# Side-chain changes at a nanobody interface with a SnoaL-like protein

Target, a SnoaL-like domain-containing protein: MPSTTDSATVLTGMYAAEAEYLAAGGPGEASFDLLAPFFAPDVELHQADALPYGGTWRGHQGMTQFFLMMGEAWESFDMVEQEFLATGETAVVLTQVRARARATGRELSFPILQAITVKDGRITEVRPFYWDTRAIAEVCAVPTPTD

Starting nanobody (VHH), numbered sequentially along the chain: QVQLQESGGGLVQPGGSLRLSCAASGFIFEFKRMYWVRQAPEKGLEWVSTISSVLGTTYYKDSVKGRFTVSRDNAKNTLYLQMNSLKPEDAAQYYCAKPKRFFYKEGEDLDEGLYRGQGTQVTVSS

The predicted pose of the binder on its target:
């Protein structure tokens, strides 16, 4: 089955479908069927715990809930550059983001490094890593337990 | 075919109260942030209040804070605005609105970023 170029092909298709899904209004307006071919039914997305959308999101329903939480945190989220650093069964993608937080109105630019596993032509796992989760939590006004 | 139908406007004396309603259809209401905006004659659209989809967090323009309360009933696909202690400057056409795009920038032109209904008129006179 797929070689390293297959992961790049799957991800390129997924990013185009994601852009279409969000442009059509995302959850509740666009059909998740646009994205479903790219994601395993048991896909896992592992988001950094410090973020307002932290934790593990499972399956297509979990991904819908993840998009809803992203919309709660950010009023804009632009992927201004993406670079494939590796394209094996687990691809590594460096994404530069410019986003504006709803809670504070502040903009932040930050890189996200993602390990994305593709099996049988579908994404099974996404693991984003952030340079500075404290900066993101701060602009999104995520409360700390001791403050 | 998104539809937003506002109701509950009318004529009220200063200090009075009104409750606006907005019936929504054509989208999954509980997944969307909802907005109230208003327009006085010969003025631009003005943001009044927001209620988030997931957390139910409410936000208000400073001049209405403490007097207006936004709420939603997701089972009935209905958005509400309770307006108390009404002032002459509150007189306007009030619109229920939702974002056109998934990521709506709060500083964006309201006409560009929001889909709104036909509105309901609120008139405040002594």
């Amino acid at each position: 089955m797929p070689s390293t170029t297959d992961s790049a092909t799957v991800l390129t298709g997924m990013y185009a479908a994601e852009a279409e899904y969000l442009a059509a209004g995302g959850p509740g307006e666009a059909s998740f069927d646009l994205l479903a071919p790219f994601f395993a039914p048991d896909v896992e997305l592992h988001q950094a715990d410090a973020l307002p959308y932290g934790g593990t999101w499972r399956g297509h329903q979990g991904m819908t809930q993840f998009f809803l939480m992203m919309g709660e945190a950010w009023e804009s989220f632009d992927m201004v550059e993406q670079e494939f650093l590796a394209t094996g069964e687990t691809a590594v993608v460096l994404t530069q983001v410019r986003a504006r937080a709803r809670a504070t109105g502040r903009e932040l630019s930050f890189p996200i490094l993602q390990a994305i596993t593709v099996k049988d032509g579908r994404i099974t796992e996404v693991r984003p890593f952030y340079w500075d989760t404290r900066a993101i939590a701060e602009v999104c006004a995520v409360p700390t337990p001791t403050d | 075919q998104v539809q937003l139908q506002e109701s509950g406007g009318g004529l009220v004396q200063p200090g009075g109260s009104l409750r606006l309603s907005c019936a929504a259809s054509g989208f999954i209401f509980e997944f969307k942030r909802m907005y109230w905006v208003r327009q006085a004659p010969e003025k631009g659209l003005e943001w009044v209040s927001t209620i988030s989809s997931v957390l139910g967090t409410t936000y208000y323009k400073d001049s209405v804070k403490g007097r207006f309360t936004v709420s939603r009933d997701n089972a009935k696909n209905t958005l509400y605005l309770q307006m108390n202690s009404l002032k002459p400057e509150d007189a306007a056409q009030y619109y229920c609105a939702k974002p056109k795009r998934f990521f709506y920038k709060e500083g964006e032109d309201l006409d560009e970023g929001l889909y709104r209904g036909q509105g309901t008129q609120v008139t405040v006179s002594s």

All structures and outcomes here were predicted, and none rests on a binding measurement.

## CDR1 and CDR2 at target G28 and the E72 helix

When I28D and S53Y were put into the binder together, predicted affinity for the target fell sharply. In the starting design, I28 in CDR1 lay against target loop residue G28, and their backbones shared a hydrogen bond. S53 in CDR2 used both its backbone and its hydroxyl to hydrogen-bond to E72, on a target helix. The variant could not be placed reliably on the target. A charge at a packing position or a large ring in place of serine could each have been responsible, and the pairing did not separate them. The starting sequence remained the working design.

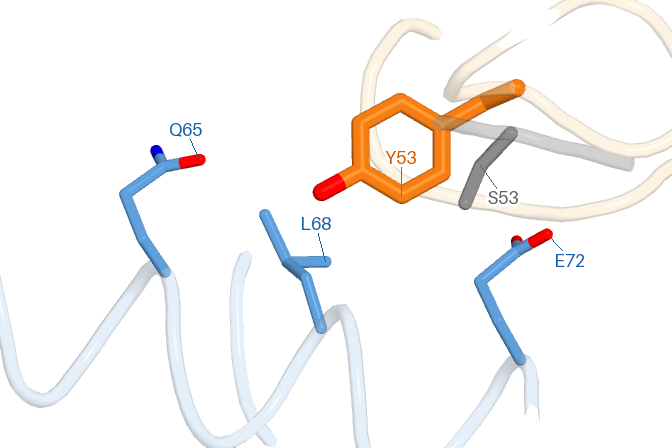
S53Y is shown with the variant laid onto the earlier design's pose, with the old side chain in gray, the new one in orange and target Q65, L68 and E72 in blue. These views use one predicted model apiece and draw its polar contacts as dashes; a bond that most other predictions lack is treated as absent in the text.

In the S53A variant, predicted binding was stronger than in the working design. Alanine kept the backbone hydrogen bond to target E72 and gave up the one made by the serine hydroxyl. That hydroxyl was evidently dispensable in this setting, although the contacts did not explain why removing it helped. S53A was carried forward.

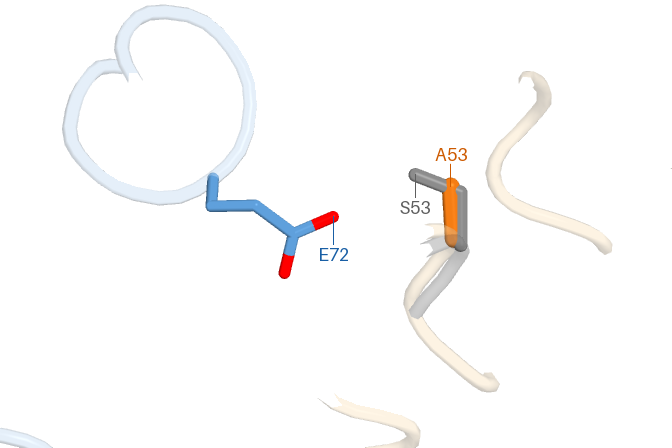
S53A is shown beside target E72.

V54F was examined next, and the prediction was a large reduction in binding. V54 in CDR2 had rested against L68, M69 and E72 of the target helix while its backbone hydrogen-bonded to E72. With phenylalanine, no dependable model of the complex emerged. Both side chains are hydrophobic, so the likely difficulty was fitting a long, rigid ring where a compact branched group had been. Valine was retained.

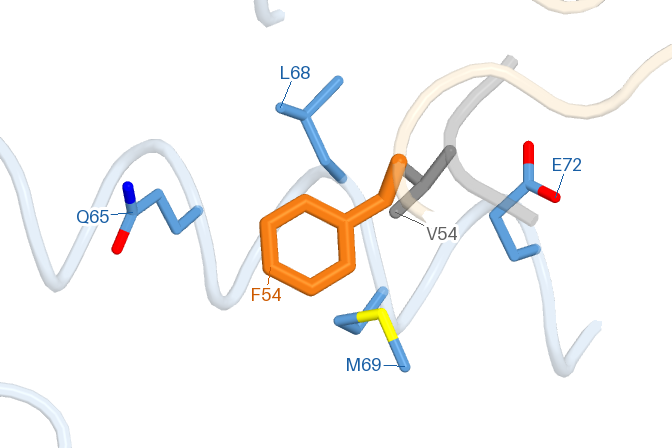
V54F is shown with target Q65, L68, M69 and E72.

The I28M change was predicted to hurt binding severely. The binder's isoleucine had lain against target G28, alongside the hydrogen bond between their backbones, and the methionine variant had no well-defined binding position. Glycine has no side chain and lets a partner come close to the main chain. The stiff, branched isoleucine may have supported that approach better than flexible methionine could. The working design kept I28.

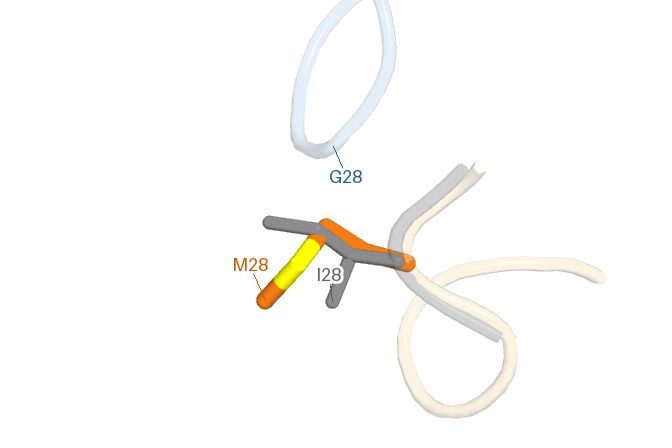
I28M is shown next to target G28.

## The aromatic contacts and the target's G25–E29 loop

When F102R was introduced into CDR3, predicted affinity dropped steeply. Binder F102 had bridged two parts of the target, touching L22 and the loop residues G25, G26 and P27 as well as the helical residues F67 and G71. Its backbone also hydrogen-bonded to that of target L22. The arginine variant gave no trustworthy complex. This largely nonpolar site offered no acidic partner among those residues, so burying a positive charge there was probably costly. The change was discarded.

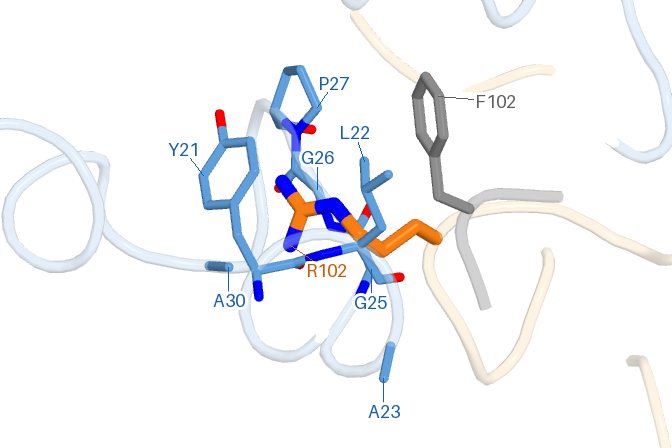
F102R is shown with the variant laid onto the earlier design's pose, among target Y21, L22, A23, G25, G26, P27 and A30.

In the F31L variant, modelled binding was far weaker than in the working design. F31 in CDR1 had spanned target P27 and G28 in the loop and L68 in the helix. With leucine, the binder's placement became too uncertain to assign contacts. Aromatic rings often pack well against proline and exposed backbone, and the smaller leucine may have lacked the reach or the flat face to do the same. F31 stayed.

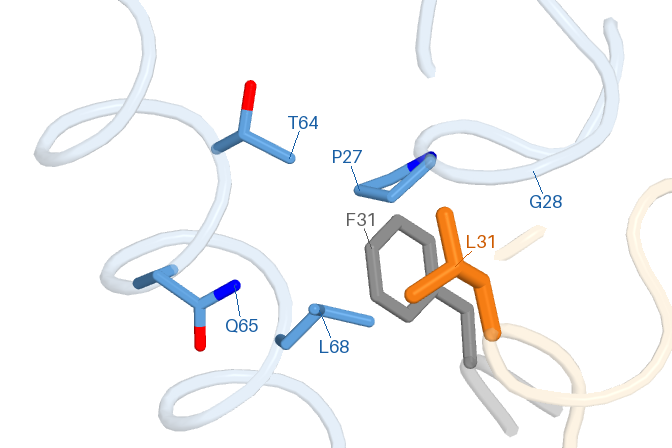
F31L is shown with target P27, G28, T64, Q65 and L68.

For F103H, the prediction was greatly reduced binding. F103 in CDR3 had lain along target W74, E75, S76 and F77, where a loop runs into a strand. The histidine variant did not settle into a reliable arrangement. Histidine keeps a flat ring but is smaller and more polar, which suggested that ring shape alone was insufficient for this surface. The working design was unchanged.

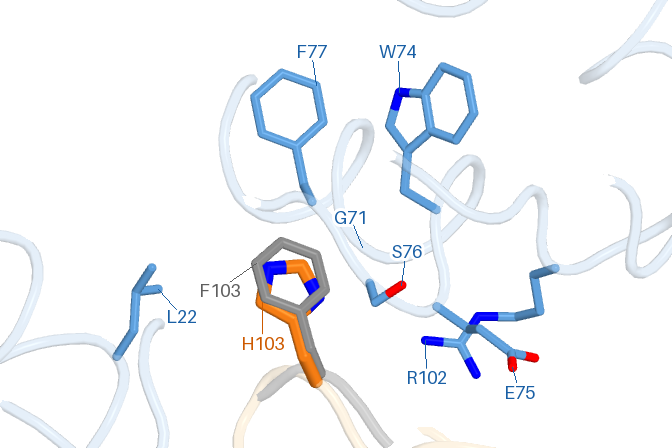
F103H is shown among target L22, G71, W74, E75, S76, F77 and R102.

F103L, at the same position, was also expected to harm binding badly. Leucine offered a nonpolar side chain to the target's W74–F77 stretch, but no credible complex was obtained. Taken with the histidine result, this suggested that the site needed size, flatness and hydrophobicity together. Phenylalanine supplies all three and was kept.

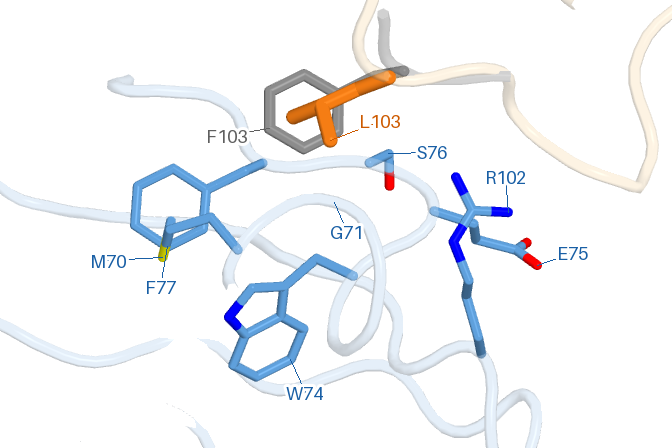
F103L is shown among target M70, G71, W74, E75, S76, F77 and R102.

When K32Y was placed in the binder, computed affinity fell by a wide margin. K32 in CDR1 had hydrogen-bonded to the backbone of target G25 and lain against target E29, with which it formed a salt bridge. The tyrosine variant could not be positioned with confidence. Tyrosine can donate a hydrogen bond, but it lacks the charge and flexibility that probably let lysine serve both partners. K32 was retained.

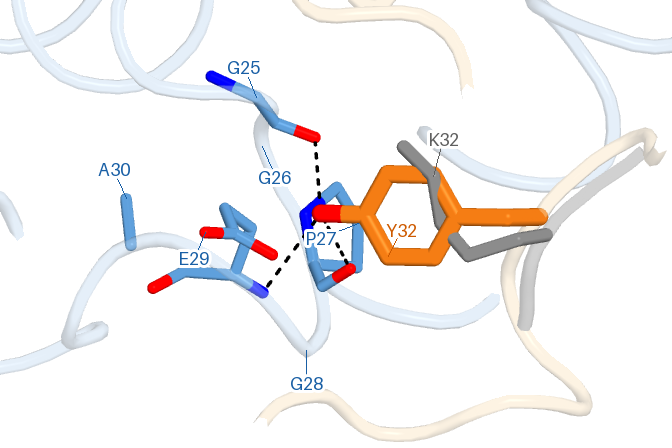
K32Y is shown with target G25, G26, P27, G28, E29 and A30.

## CDR2 and CDR3 around target E72 and E75

In the V54Y variant, the predicted association was much weaker than in the working design. Binder V54 had fitted against target L68, M69 and E72, whereas tyrosine left the binding geometry unresolved. Adding a hydroxyl to the ring thus did not rescue the loss seen with phenylalanine, which was consistent with limited room beside the helix. The change was not adopted.

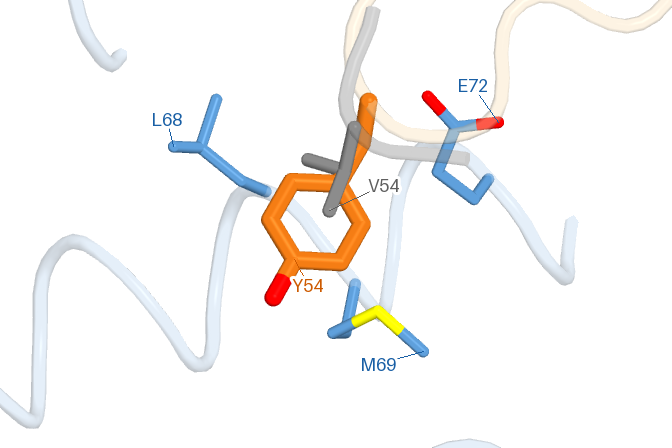
V54Y is shown against target L68, M69 and E72.

Y104F was then assessed, and the prediction was enhanced binding. In the working design, the backbone of this CDR3 residue had hydrogen-bonded to target R102. With phenylalanine it paired instead with the backbone of target E75, a strand contact also present in the starting design. Elsewhere, binder R33 gained a hydrogen bond to the backbone of target G71. The deleted hydroxyl had made none of these contacts, so the benefit may have come indirectly from a small shift in how the binder sat. Y104F joined S53A in the working design.

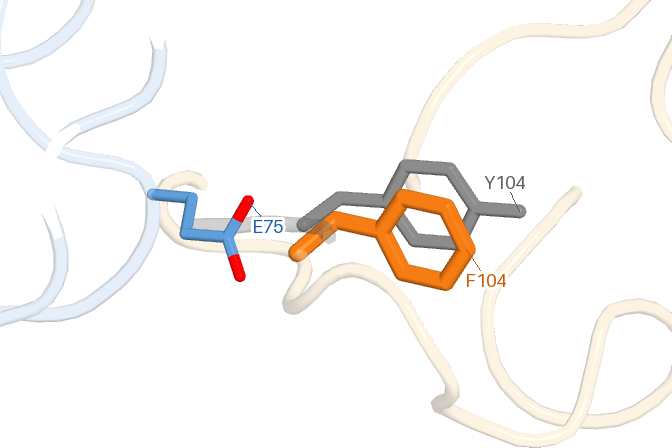
Y104F is shown beside target E75.

The S52T change in CDR2 was predicted to hurt binding. Serine had hydrogen-bonded to target E72, whereas threonine only grazed it. Binder R33 exchanged its hydrogen bond to target G71 for a salt bridge with E72, and binder L55 and R101 lost their packing against target E72 and A23, respectively. New hydrogen bonds ran from binder K32 to the backbone of target P27 and from the backbone of binder F104 to target R102, but the gains did not appear to compensate. The extra methyl group may have disturbed the fit around the helix. The working design kept serine.

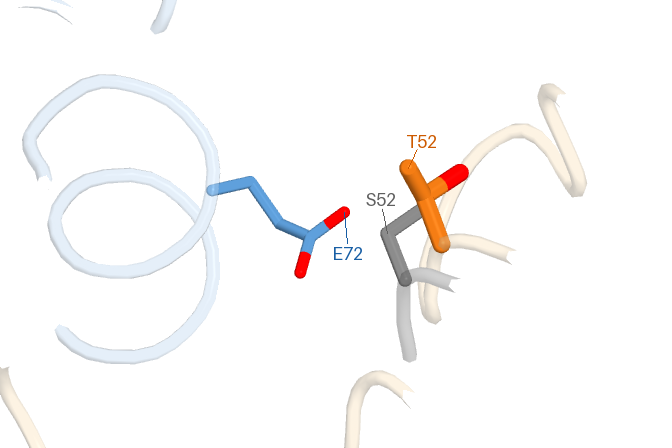
S52T is shown near target E72.

When A53K and F104K were introduced together, predicted affinity fell. Binder K53 lay against target L68 and E72 but lacked alanine's backbone hydrogen bond to E72. Binder K104 kept the backbone pairing with target E75 and added packing and a salt bridge to that residue. Binder R33 again traded its bond to target G71 for a salt bridge with E72. In CDR2, S52 lost its hydrogen bond to target E72, and V54 lost contact with target L68. Disruption along the helix may have outweighed the new charge pairs, though neither lysine could be blamed individually. Both changes were dropped.

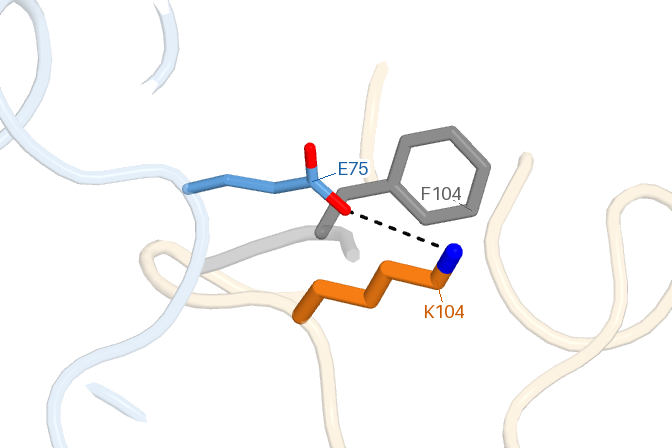
F104K is shown beside target E75.

In a second V54F variant, now on a binder carrying Y104F, predicted binding was far weaker than in the working design. Binder V54 had still been nestled against target L68, M69 and E72, with its backbone hydrogen-bonded to E72. Phenylalanine once more left the complex poorly defined, so the change in CDR3 had apparently made no extra room for a ring beside the helix. Valine stayed in place.

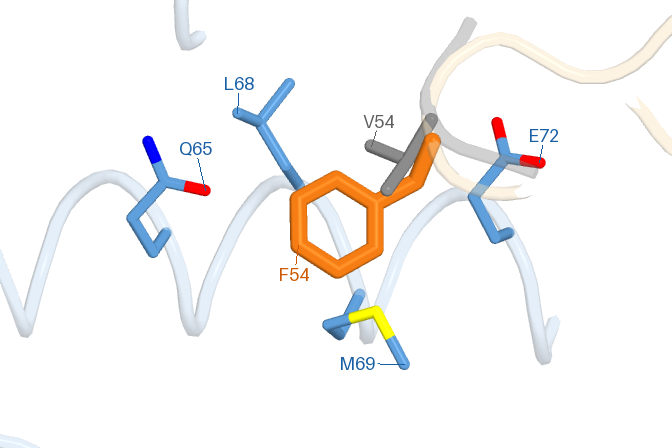
V54F is shown alongside target Q65, L68, M69 and E72.

S52G and A53S were examined together, and the prediction was enhanced binding. Binder G52 gave up the hydrogen bond to target E72 and scarcely reached it, while the restored S53 bonded to E72 through both hydroxyl and backbone. Binder R33 gained packing against target G71, and binder Y59 came to rest on target R102 and A103. Binder V54 lost its contact with target M69 and its backbone bond to E72.

In effect, the hydroxyl serving target E72 had moved one position along CDR2. Glycine may have given the loop room to settle differently, which could explain why S53 was acceptable here although alanine had been preferred next to S52. S52G was not tested alone, so the gain belonged to the pair. Both changes were carried forward.

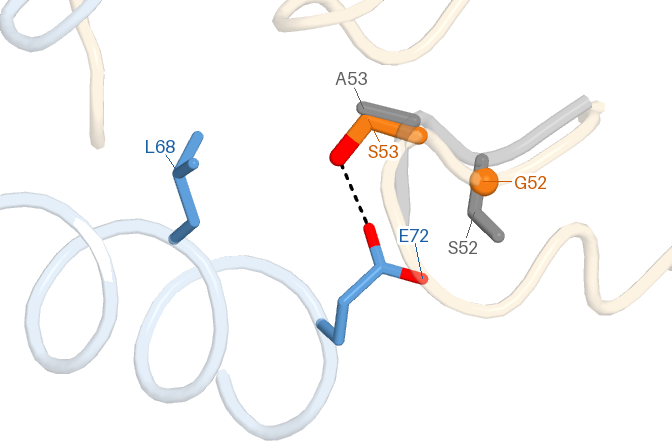
S52G and A53S are shown with target L68 and E72.

## The complete interface

This last variant was the best overall and was predicted to bind far more strongly than the starting design, with a confidently modelled interface. With serine back at position 53, it differed from the start only by S52G and Y104F.

Final nanobody: QVQLQESGGGLVQPGGSLRLSCAASGFIFEFKRMYWVRQAPEKGLEWVSTIGSVLGTTYYKDSVKGRFTVSRDNAKNTLYLQMNSLKPEDAAQYYCAKPKRFFFKEGEDLDEGLYRGQGTQVTVSS

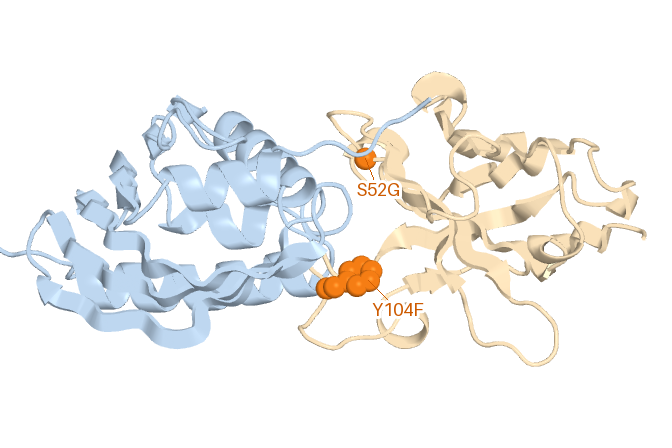
The whole final complex is shown with the target in pale blue, the binder in pale orange and the side chains that differ from the start as orange spheres.

The predictions favored phenylalanine at three binder positions: F31 against target P27, G28 and L68, F102 between the G25–P27 loop and the F67–G71 helix, and F103 along W74–F77. At the target's glycine-rich loop they also favored branched I28 beside G28 and positively charged K32 paired with E29. Every replacement tried at these five positions came with a large predicted loss.

Along the target's E72 helix, the models favored compact CDR2 side chains, with G52, S53 and V54 the best combination examined. They argued against an aromatic ring at binder position 54 or threonine at 52, and bulky residues at 53 fared poorly, though only in paired changes. At binder position 104 they preferred phenylalanine to tyrosine, with its backbone paired to target E75. Variants that gained salt bridges while losing contacts at the helix were predicted to bind more weakly, so close fit appeared to matter more to this target than additional charge pairs.